Student: The target is the BRCT domain of DNA ligase from Neorickettsia sennetsu: NIGGSLSGKKFVFTGTLLSITREEAKEIIKKAGGIVVNSISKQIDYVVAGEKAGSKLAKANELGIAIIEEKTLIEFTNGNNTPALKKETS

The starting binder is a nanobody: QLQLVESGGGLVQAGGSLRLSCTASGSYDAIGWFRQGPGKEREFVAYISWSSGRAYYADSVKGRFTISRDNAKNTLYLQMNSLKSEDTAVYYCAAARDEDYDTRVWGKGTRVTVSS

Structure prediction before any mutation:
Amino acid sequence: NIGGSLSGKKFVFTGTLLSITREEAKEIIKKAGGIVVNSISKQIDYVVAGEKAGSKLAKANELGIAIIEEKTLIEFTNGNNTPALKKETS
Amino acid sequence: QLQLVESGGGLVQAGGSLRLSCTASGSYDAIGWFRQGPGKEREFVAYISWSSGRAYYADSVKGRFTISRDNAKNTLYLQMNSLKSEDTAVYYCAAARDEDYDTRVWGKGTRVTVSS
């Protein structure tokens, strides 16, 4: 294992989280090998969207960046020590 | 200032039901339920998304608890069915107001005791 299941993946947060704090969410991502950045760009792999997410969510959709809802973070906190992110399928 | 007031806790036998309420005295971005069992850390229970209307639950309560919100009364509800002894906890309403700050507002909690 060359790190966690998120190794090298770049994340941006938008909106307000409740189930865990932003700092807790950042720690989960970092422990799984992910990188949290502050600005949205085409180089971003995932946007983590909380409540009342604004222009960053719209920008993510324009750029085709995958959106992770807060429920995915909740699944991480439910004792999953294998931090494979599931992308929701419609 | 935002204040959260929970009510509806009590003593109930296993298999029973209770409905908790949380009335907010102001605005927030997100609101949900947490609980703290004896000797345990506070844990997430349920959250209802304002934007999508979807409810999210901890695995331990899925299928048994239902979260809902009455926006006219600024009140959040938690319907708890099929209660188990492990659901014994102080239940807290919590709200978050700003995406850039790691700040939550907590109610005082309401105690739920499930007897076998």

How does it sit?

Tutor: Every structure and outcome here is a computed prediction, not a measurement. Numbering runs sequentially along each chain, without an antibody scheme. The binder's Ala30, Phe34, Tyr47 and Arg104 gather around target Leu18. Binder residues 49 to 51 hydrogen-bond to target Glu51, while binder Asp29 and Glu99 hold the target's Thr16 loop.

Student: Binder Tyr47 touches target Leu18 and Glu51; Glu99 hydrogen-bonds to target Gly15 and Thr16 and salt-bridges Arg22. Is Tyr47Glu with Glu99Trp expected to increase affinity?

Tutor: No; a decrease is expected, and no reliable pose emerges. Putting an acid beside target Glu51 and removing Arg22's partner could both hurt.

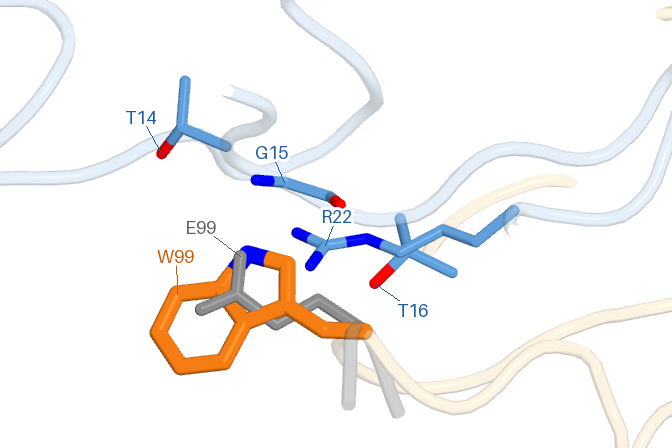
Glu99Trp overlaid on the earlier pose near target Gly15, Thr16 and Arg22, with the old side chain gray, the new orange and target residues blue. These views use one predicted model apiece and draw its polar contacts as dashes; some don't hold up in repeat predictions, and the text doesn't count them.

Student: Binder Ser49 hydrogen-bonds to target Glu51. How does Ser49Lys, with Tyr47Trp and Glu99Ala, affect recognition?

Tutor: Predicted recognition suffers, leaving the binder's placement uncertain. Alanine cannot keep the salt bridge to target Arg22, and the larger residues may crowd Glu51.

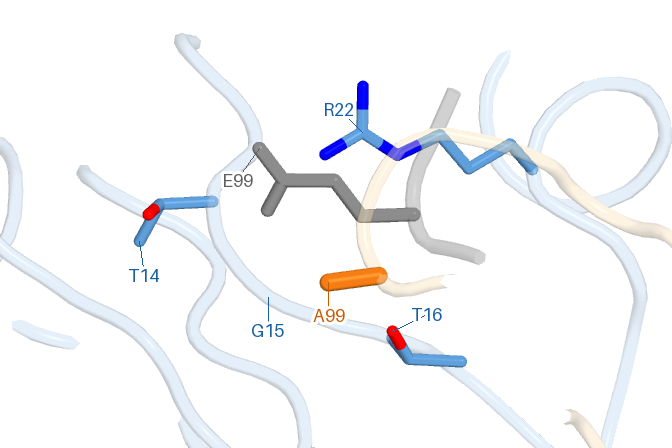
Glu99Ala overlaid on the earlier pose near target Gly15, Thr16 and Arg22.

Student: Binder Ala30 touches target Leu18 and Glu51, and Asp102 touches target Thr21. Do Ala30Val and Asp102Asn render the binder less effective?

Tutor: No; it is modelled as about equally effective. Val30 adds target Thr16 and Asn102 bonds to target Leu17's backbone, but binder Tyr47 releases Glu51. These shifts may cancel. The start remains the incumbent, the design each variant builds on.

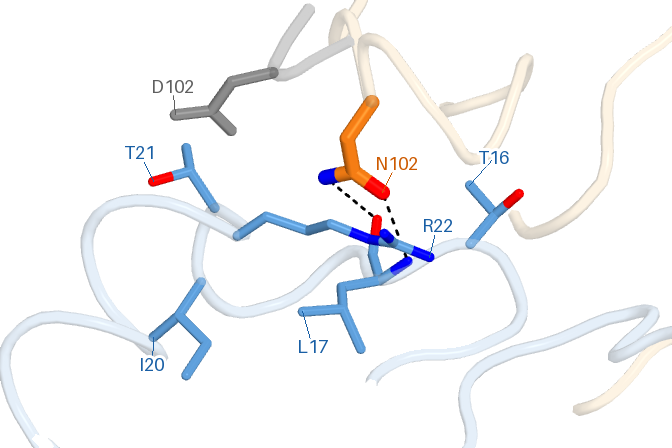
Asp102Asn near target Leu17, Thr21 and Arg22, with the old binder overlaid on the new pose.

Student: Returning to the positions beside target Leu18 and Arg22, is the Ala30Leu, Glu99Trp variant predicted to bind worse?

Tutor: Yes, worse, with no convincing docking. Every variant lacking binder Glu99 has declined, suggesting it matters, though it never changes alone.

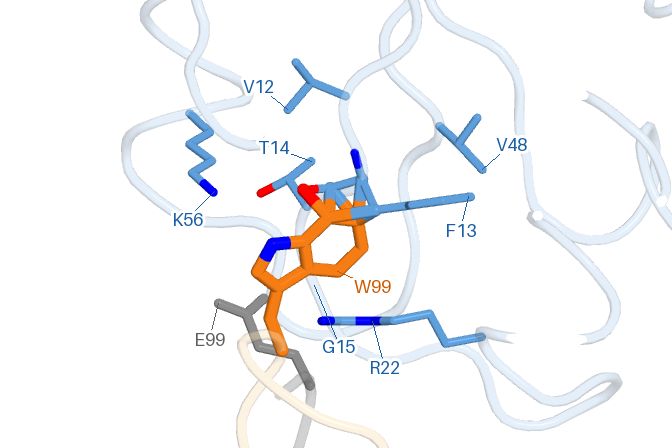
Glu99Trp near target Thr14, Gly15 and Arg22.

Student: Binder Tyr47 bonds to target Glu51, while binder Ser52 has no stable partner. Are Tyr47Arg and Ser52Trp expected to increase affinity?

Tutor: Yes, an increase is expected, and this becomes the incumbent. Arg47 keeps target Leu18, hydrogen-bonds to Ser19 and salt-bridges Glu69 and Glu70. Trp52 lies against target Ala49, Glu69 and Glu88. Either charge pairing or added buried surface could be responsible.

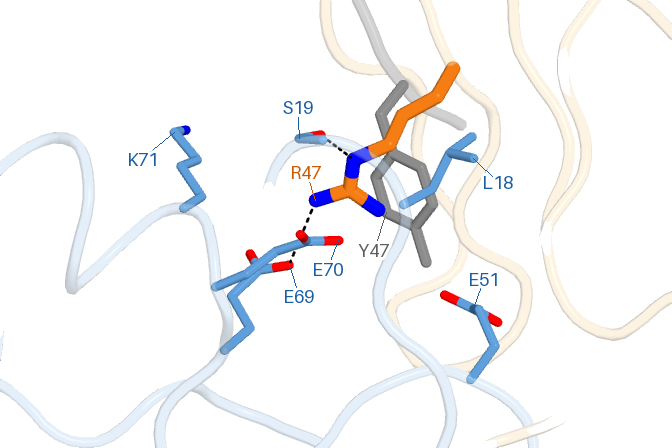
Tyr47Arg near target Leu18, Ser19, Glu69 and Glu70.

Student: Binder Ile31 grazes target Leu18. What happens to recognition with Ile31Leu plus Arg47Tyr, which reverts that salt-bridging arginine?

Tutor: Predicted recognition looks essentially the same, so the incumbent stays. Leu31 remains marginal and Tyr47 regains target Glu51. This points to binder Trp52 as the main source of the previous gain.

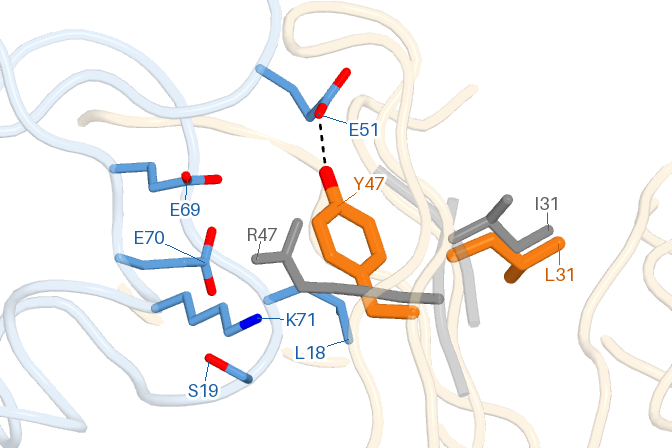
Arg47Tyr and Ile31Leu near target Leu18, Glu51 and Glu70.

Student: Binder Ala94 and Asp98 skim target Leu18 and Thr16, respectively. Do Ala94Leu and Asp98Thr make the binder less effective?

Tutor: Yes, less effective in the prediction. Leu94 reaches Leu18 and Thr98's backbone bonds to Thr16, but binder Arg47 and Glu99 lose hydrogen bonds to target Ser19 and Gly15. The new contacts may displace better ones.

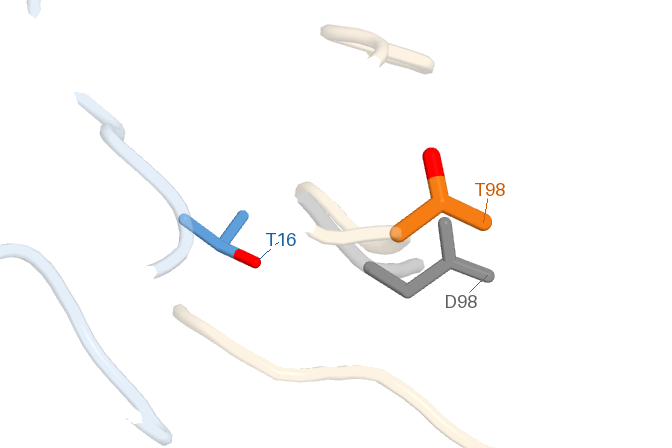
Asp98Thr beside target Thr16.

Student: Binder Arg54 salt-bridges target Glu69 and Glu88; Asp102 now bonds to the backbone of target Arg22 and Glu23. Is the Arg54His, Asp102Asn variant predicted to bind worse?

Tutor: Yes, worse. Both new residues hardly reach those partners. Aspartate may suit the backbone amides at this helix's start, though the lost salt bridges could also matter.

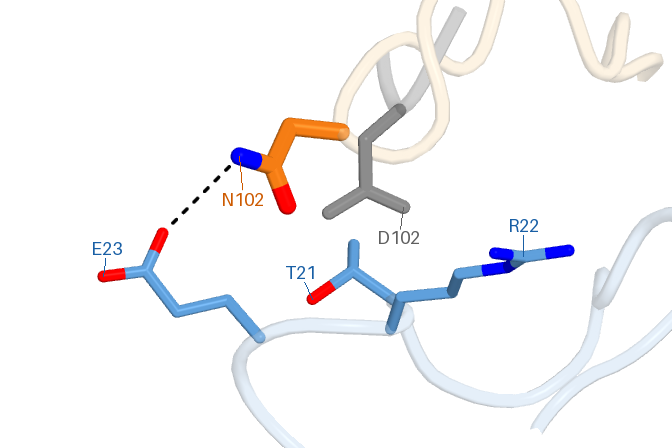
Asp102Asn near target Thr21, Arg22 and Glu23.

Student: Binder Ser51's backbone bonds to target Glu51, Trp52 covers target Ala49 and Glu69, and Asp102 meets that helix. Are Ser51Phe, Trp52Asn and Asp102Tyr expected to increase affinity?

Tutor: No; a large decrease is expected, without a dependable pose. Lost tryptophan packing, lost helix bonds and added bulk are all plausible causes.

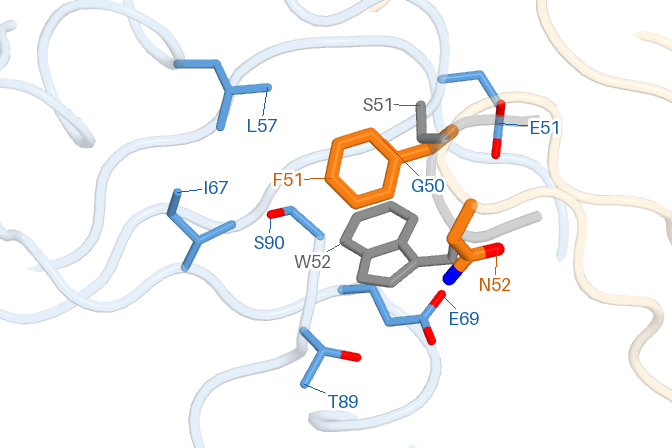
Trp52Asn and Ser51Phe overlaid on the earlier pose near target Glu51, Ile67 and Glu69.

Student: Binder Trp52 and Arg54 both contact target Glu69 and Glu88. How do Trp52Met and Arg54Ile affect recognition?

Tutor: Predicted recognition suffers greatly, and the binder finds no clear seat. Flexible methionine may replace a broad ring poorly, and isoleucine cannot pair with acids.

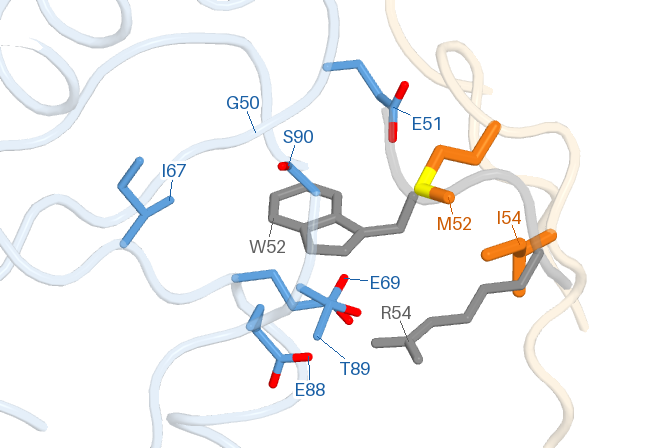
Trp52Met and Arg54Ile overlaid on the earlier pose near target Ile67, Glu69 and Glu88.

Student: Binder Arg47 and Trp52 share target Glu69. Do Arg47Tyr and Trp52Gly render the binder less effective?

Tutor: Yes, far less effective as modelled, with no trustworthy placement. Tyr47 is tolerated alongside Trp52, so losing the ring is the likely cause.

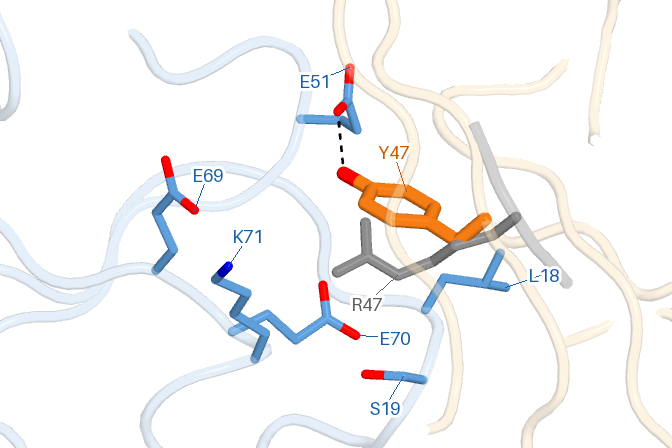
Arg47Tyr near target Leu18, Glu51, Glu69 and Glu70.

Student: Binder Ala96 brushes target Thr16 through Leu18; Arg104 rests on Leu18 and bonds to its backbone. Is the Ala96Leu, Arg104Thr variant predicted to bind worse?

Tutor: Yes, far worse, and its pose is unresolved. Leucine may crowd the loop, while threonine is probably too short to replace arginine.

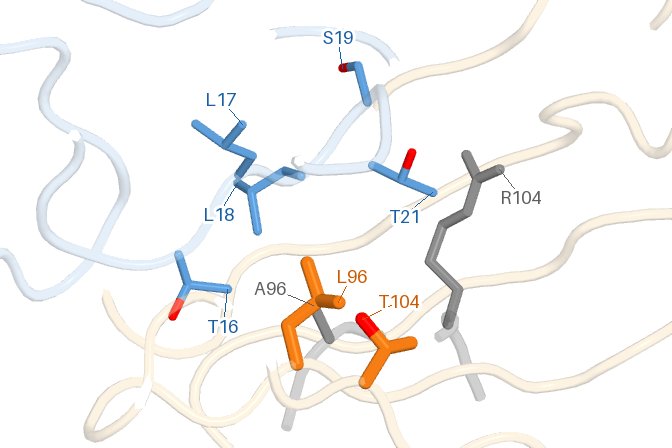
Ala96Leu and Arg104Thr near target Thr16, Leu17 and Leu18.

Student: Binder Ser51 bonds to target Glu51; binder Thr103 has no lasting contact. Are Ser51Thr and Thr103Glu expected to increase affinity?

Tutor: Yes, an increase is expected, and both carry forward. Thr51 adds a hydrogen bond to target Gly50's backbone, while Glu103 stays unengaged. Binder Trp52 now bonds to target Ala49's backbone and touches Ile67, although Arg47 loses its bridge to target Glu69. A better-seated loop may explain the gain.

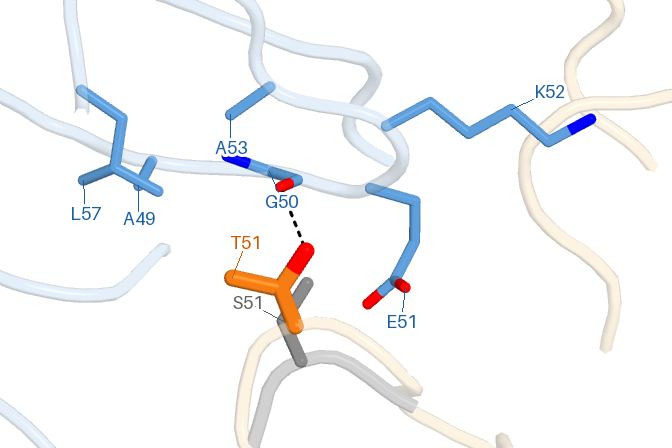
Ser51Thr near target Ala49, Gly50 and Glu51.

Student: Binder Trp50 leans on target Glu51 and bonds to it through its own backbone; binder Ala55 has no steady partner. How do Trp50Glu and Ala55His affect recognition?

Tutor: Predicted recognition improves, making this the incumbent. Glu50 keeps the backbone bond, His55 stays unengaged, and binder Asp29 loses its salt bridge to target Lys52. These contacts don't explain the gain.

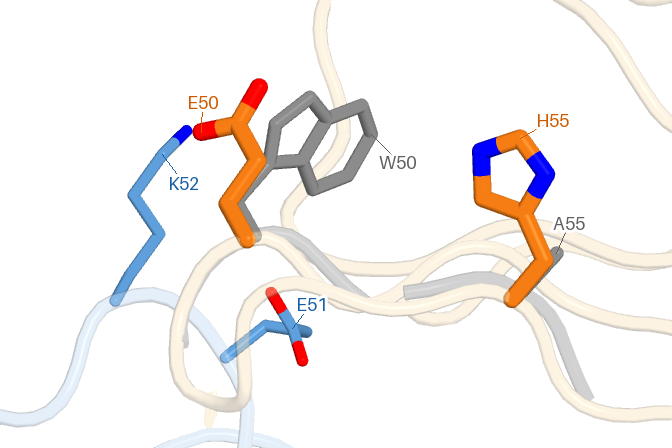
Trp50Glu and Ala55His with target Glu51 and Lys52.

Student: Binder Arg47 and Arg54 pair with target Glu70 and Glu69, respectively; Asp98 grazes target Thr16. Do Arg47Lys, Arg54Glu and Asp98His make the binder less effective?

Tutor: No, it is predicted to be more effective, and all three carry forward. Lys47 bridges target Glu51 and Glu70, while Glu54 and His98 scarcely make contact. Binder Tyr56 trades target Glu69 for Ser19 and Ile74. The lysine's pairing or this repacking may help, but neither is isolated.

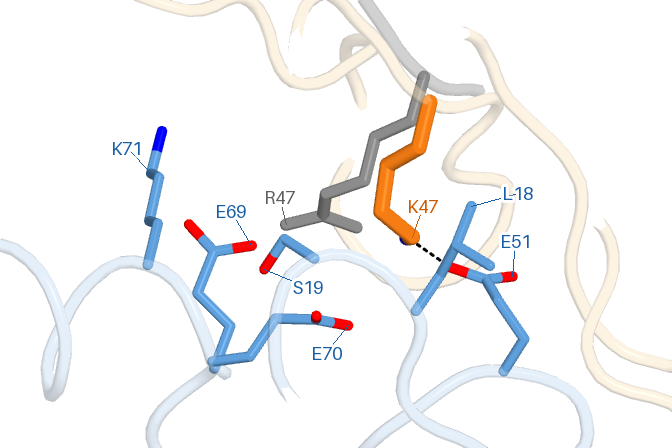
Arg47Lys near target Leu18, Glu51 and Glu70.

Student: Binder Ser49 bonds to target Glu51; Tyr56 lies against target Ser19, Lys71 and Ile74. Is the Ser49Met, Tyr56Phe variant predicted to bind worse?

Tutor: Yes, far worse. Met49 loses the bond, Phe56 keeps only Lys71, and binder Lys47 loses its bridge to Glu51. One or both hydroxyls probably help organize this patch.

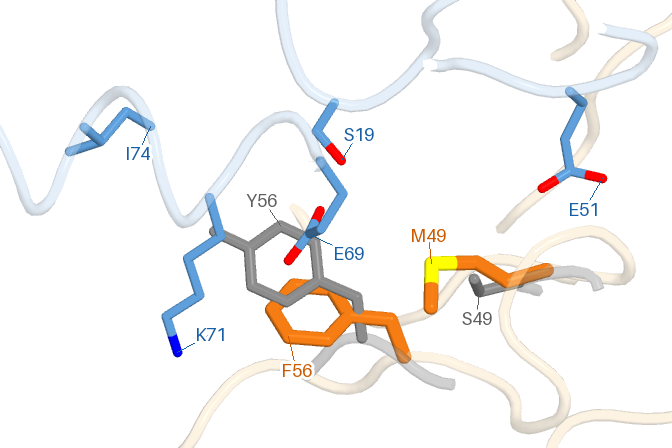
Tyr56Phe and Ser49Met near target Ser19, Glu51, Lys71 and Ile74.

Student: Binder Trp52 covers target Ile67 through Glu69, His98 skims target Thr16, and Asp102 holds target Arg22 and Glu23. Are Trp52Thr, His98Asp and Asp102Asn expected to increase affinity?

Tutor: No; a large decrease is expected, with no settled pose. Losing the tryptophan is again a likely cause, though the other substitutions may contribute.

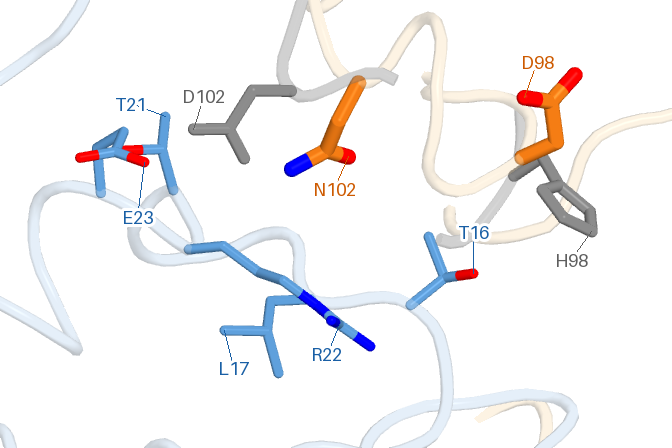
Asp102Asn and His98Asp overlaid on the earlier pose near target Thr16, Arg22 and Glu23.

Student: Binder Asp29 touches target Thr16 and Lys52, Ile48 brushes target Glu51, and Tyr56 meets target Ser19, Lys71 and Ile74. How do Asp29Asn, Ile48His and Tyr56Asp affect recognition?

Tutor: Predicted recognition suffers. Asn29 keeps the same contacts and His48 stays marginal, but Asp56 sits near target Glu69 and Glu70. Repulsion and lost packing probably outweigh a new bridge from binder Asp100 to target Arg22.

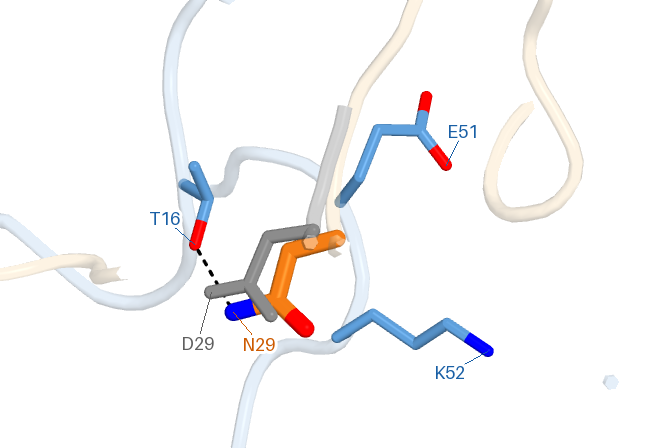
Asp29Asn near target Thr16, Glu51 and Lys52.

Student: Which design is best overall?

Tutor: The incumbent carrying Tyr47Lys, Trp50Glu, Ser51Thr, Ser52Trp, Arg54Glu, Ala55His, Asp98His and Thr103Glu. It has a confidently modelled interface and is predicted to bind far better than the start: QLQLVESGGGLVQAGGSLRLSCTASGSYDAIGWFRQGPGKEREFVAKISETWGEHYYADSVKGRFTISRDNAKNTLYLQMNSLKSEDTAVYYCAAARHEDYDERVWGKGTRVTVSS

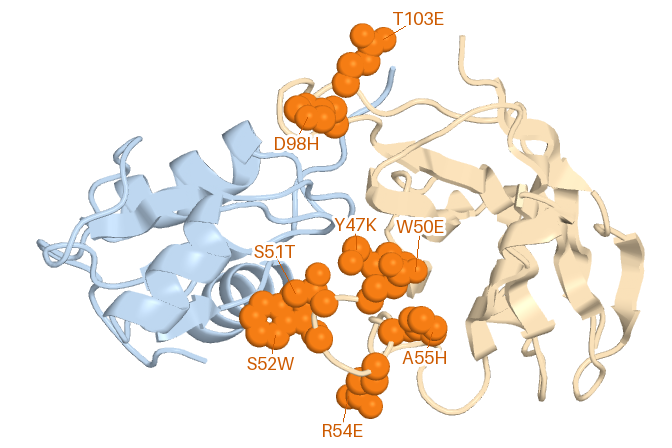
The final complex, with the target pale blue, the binder pale orange and side chains that differ from the start as orange spheres.

Student: What does this target want from a binder?

Tutor: The predictions most clearly favor tryptophan at binder position 52, lying over target Ile67 through Glu69 and bonding to Ala49's backbone. They also favor small hydroxyl residues at binder 49 and 51, facing target Glu51 and Gly50, and tyrosine at 56. Binder Lys47 suits target Glu51 and Glu70, though arginine and tyrosine also fit there.

Across target Gly15 through Glu23, they favor keeping the binder's acidic Glu99 and Asp102, its long Arg104, and small residues at 94 and 96, although Asn102 is tolerated in one early variant. They disfavor shrinking binder Trp52, adding bulk at 49, or pointing acids from 47 or 56 toward the target's glutamates. Because the substitutions come in groups, these preferences remain inferences.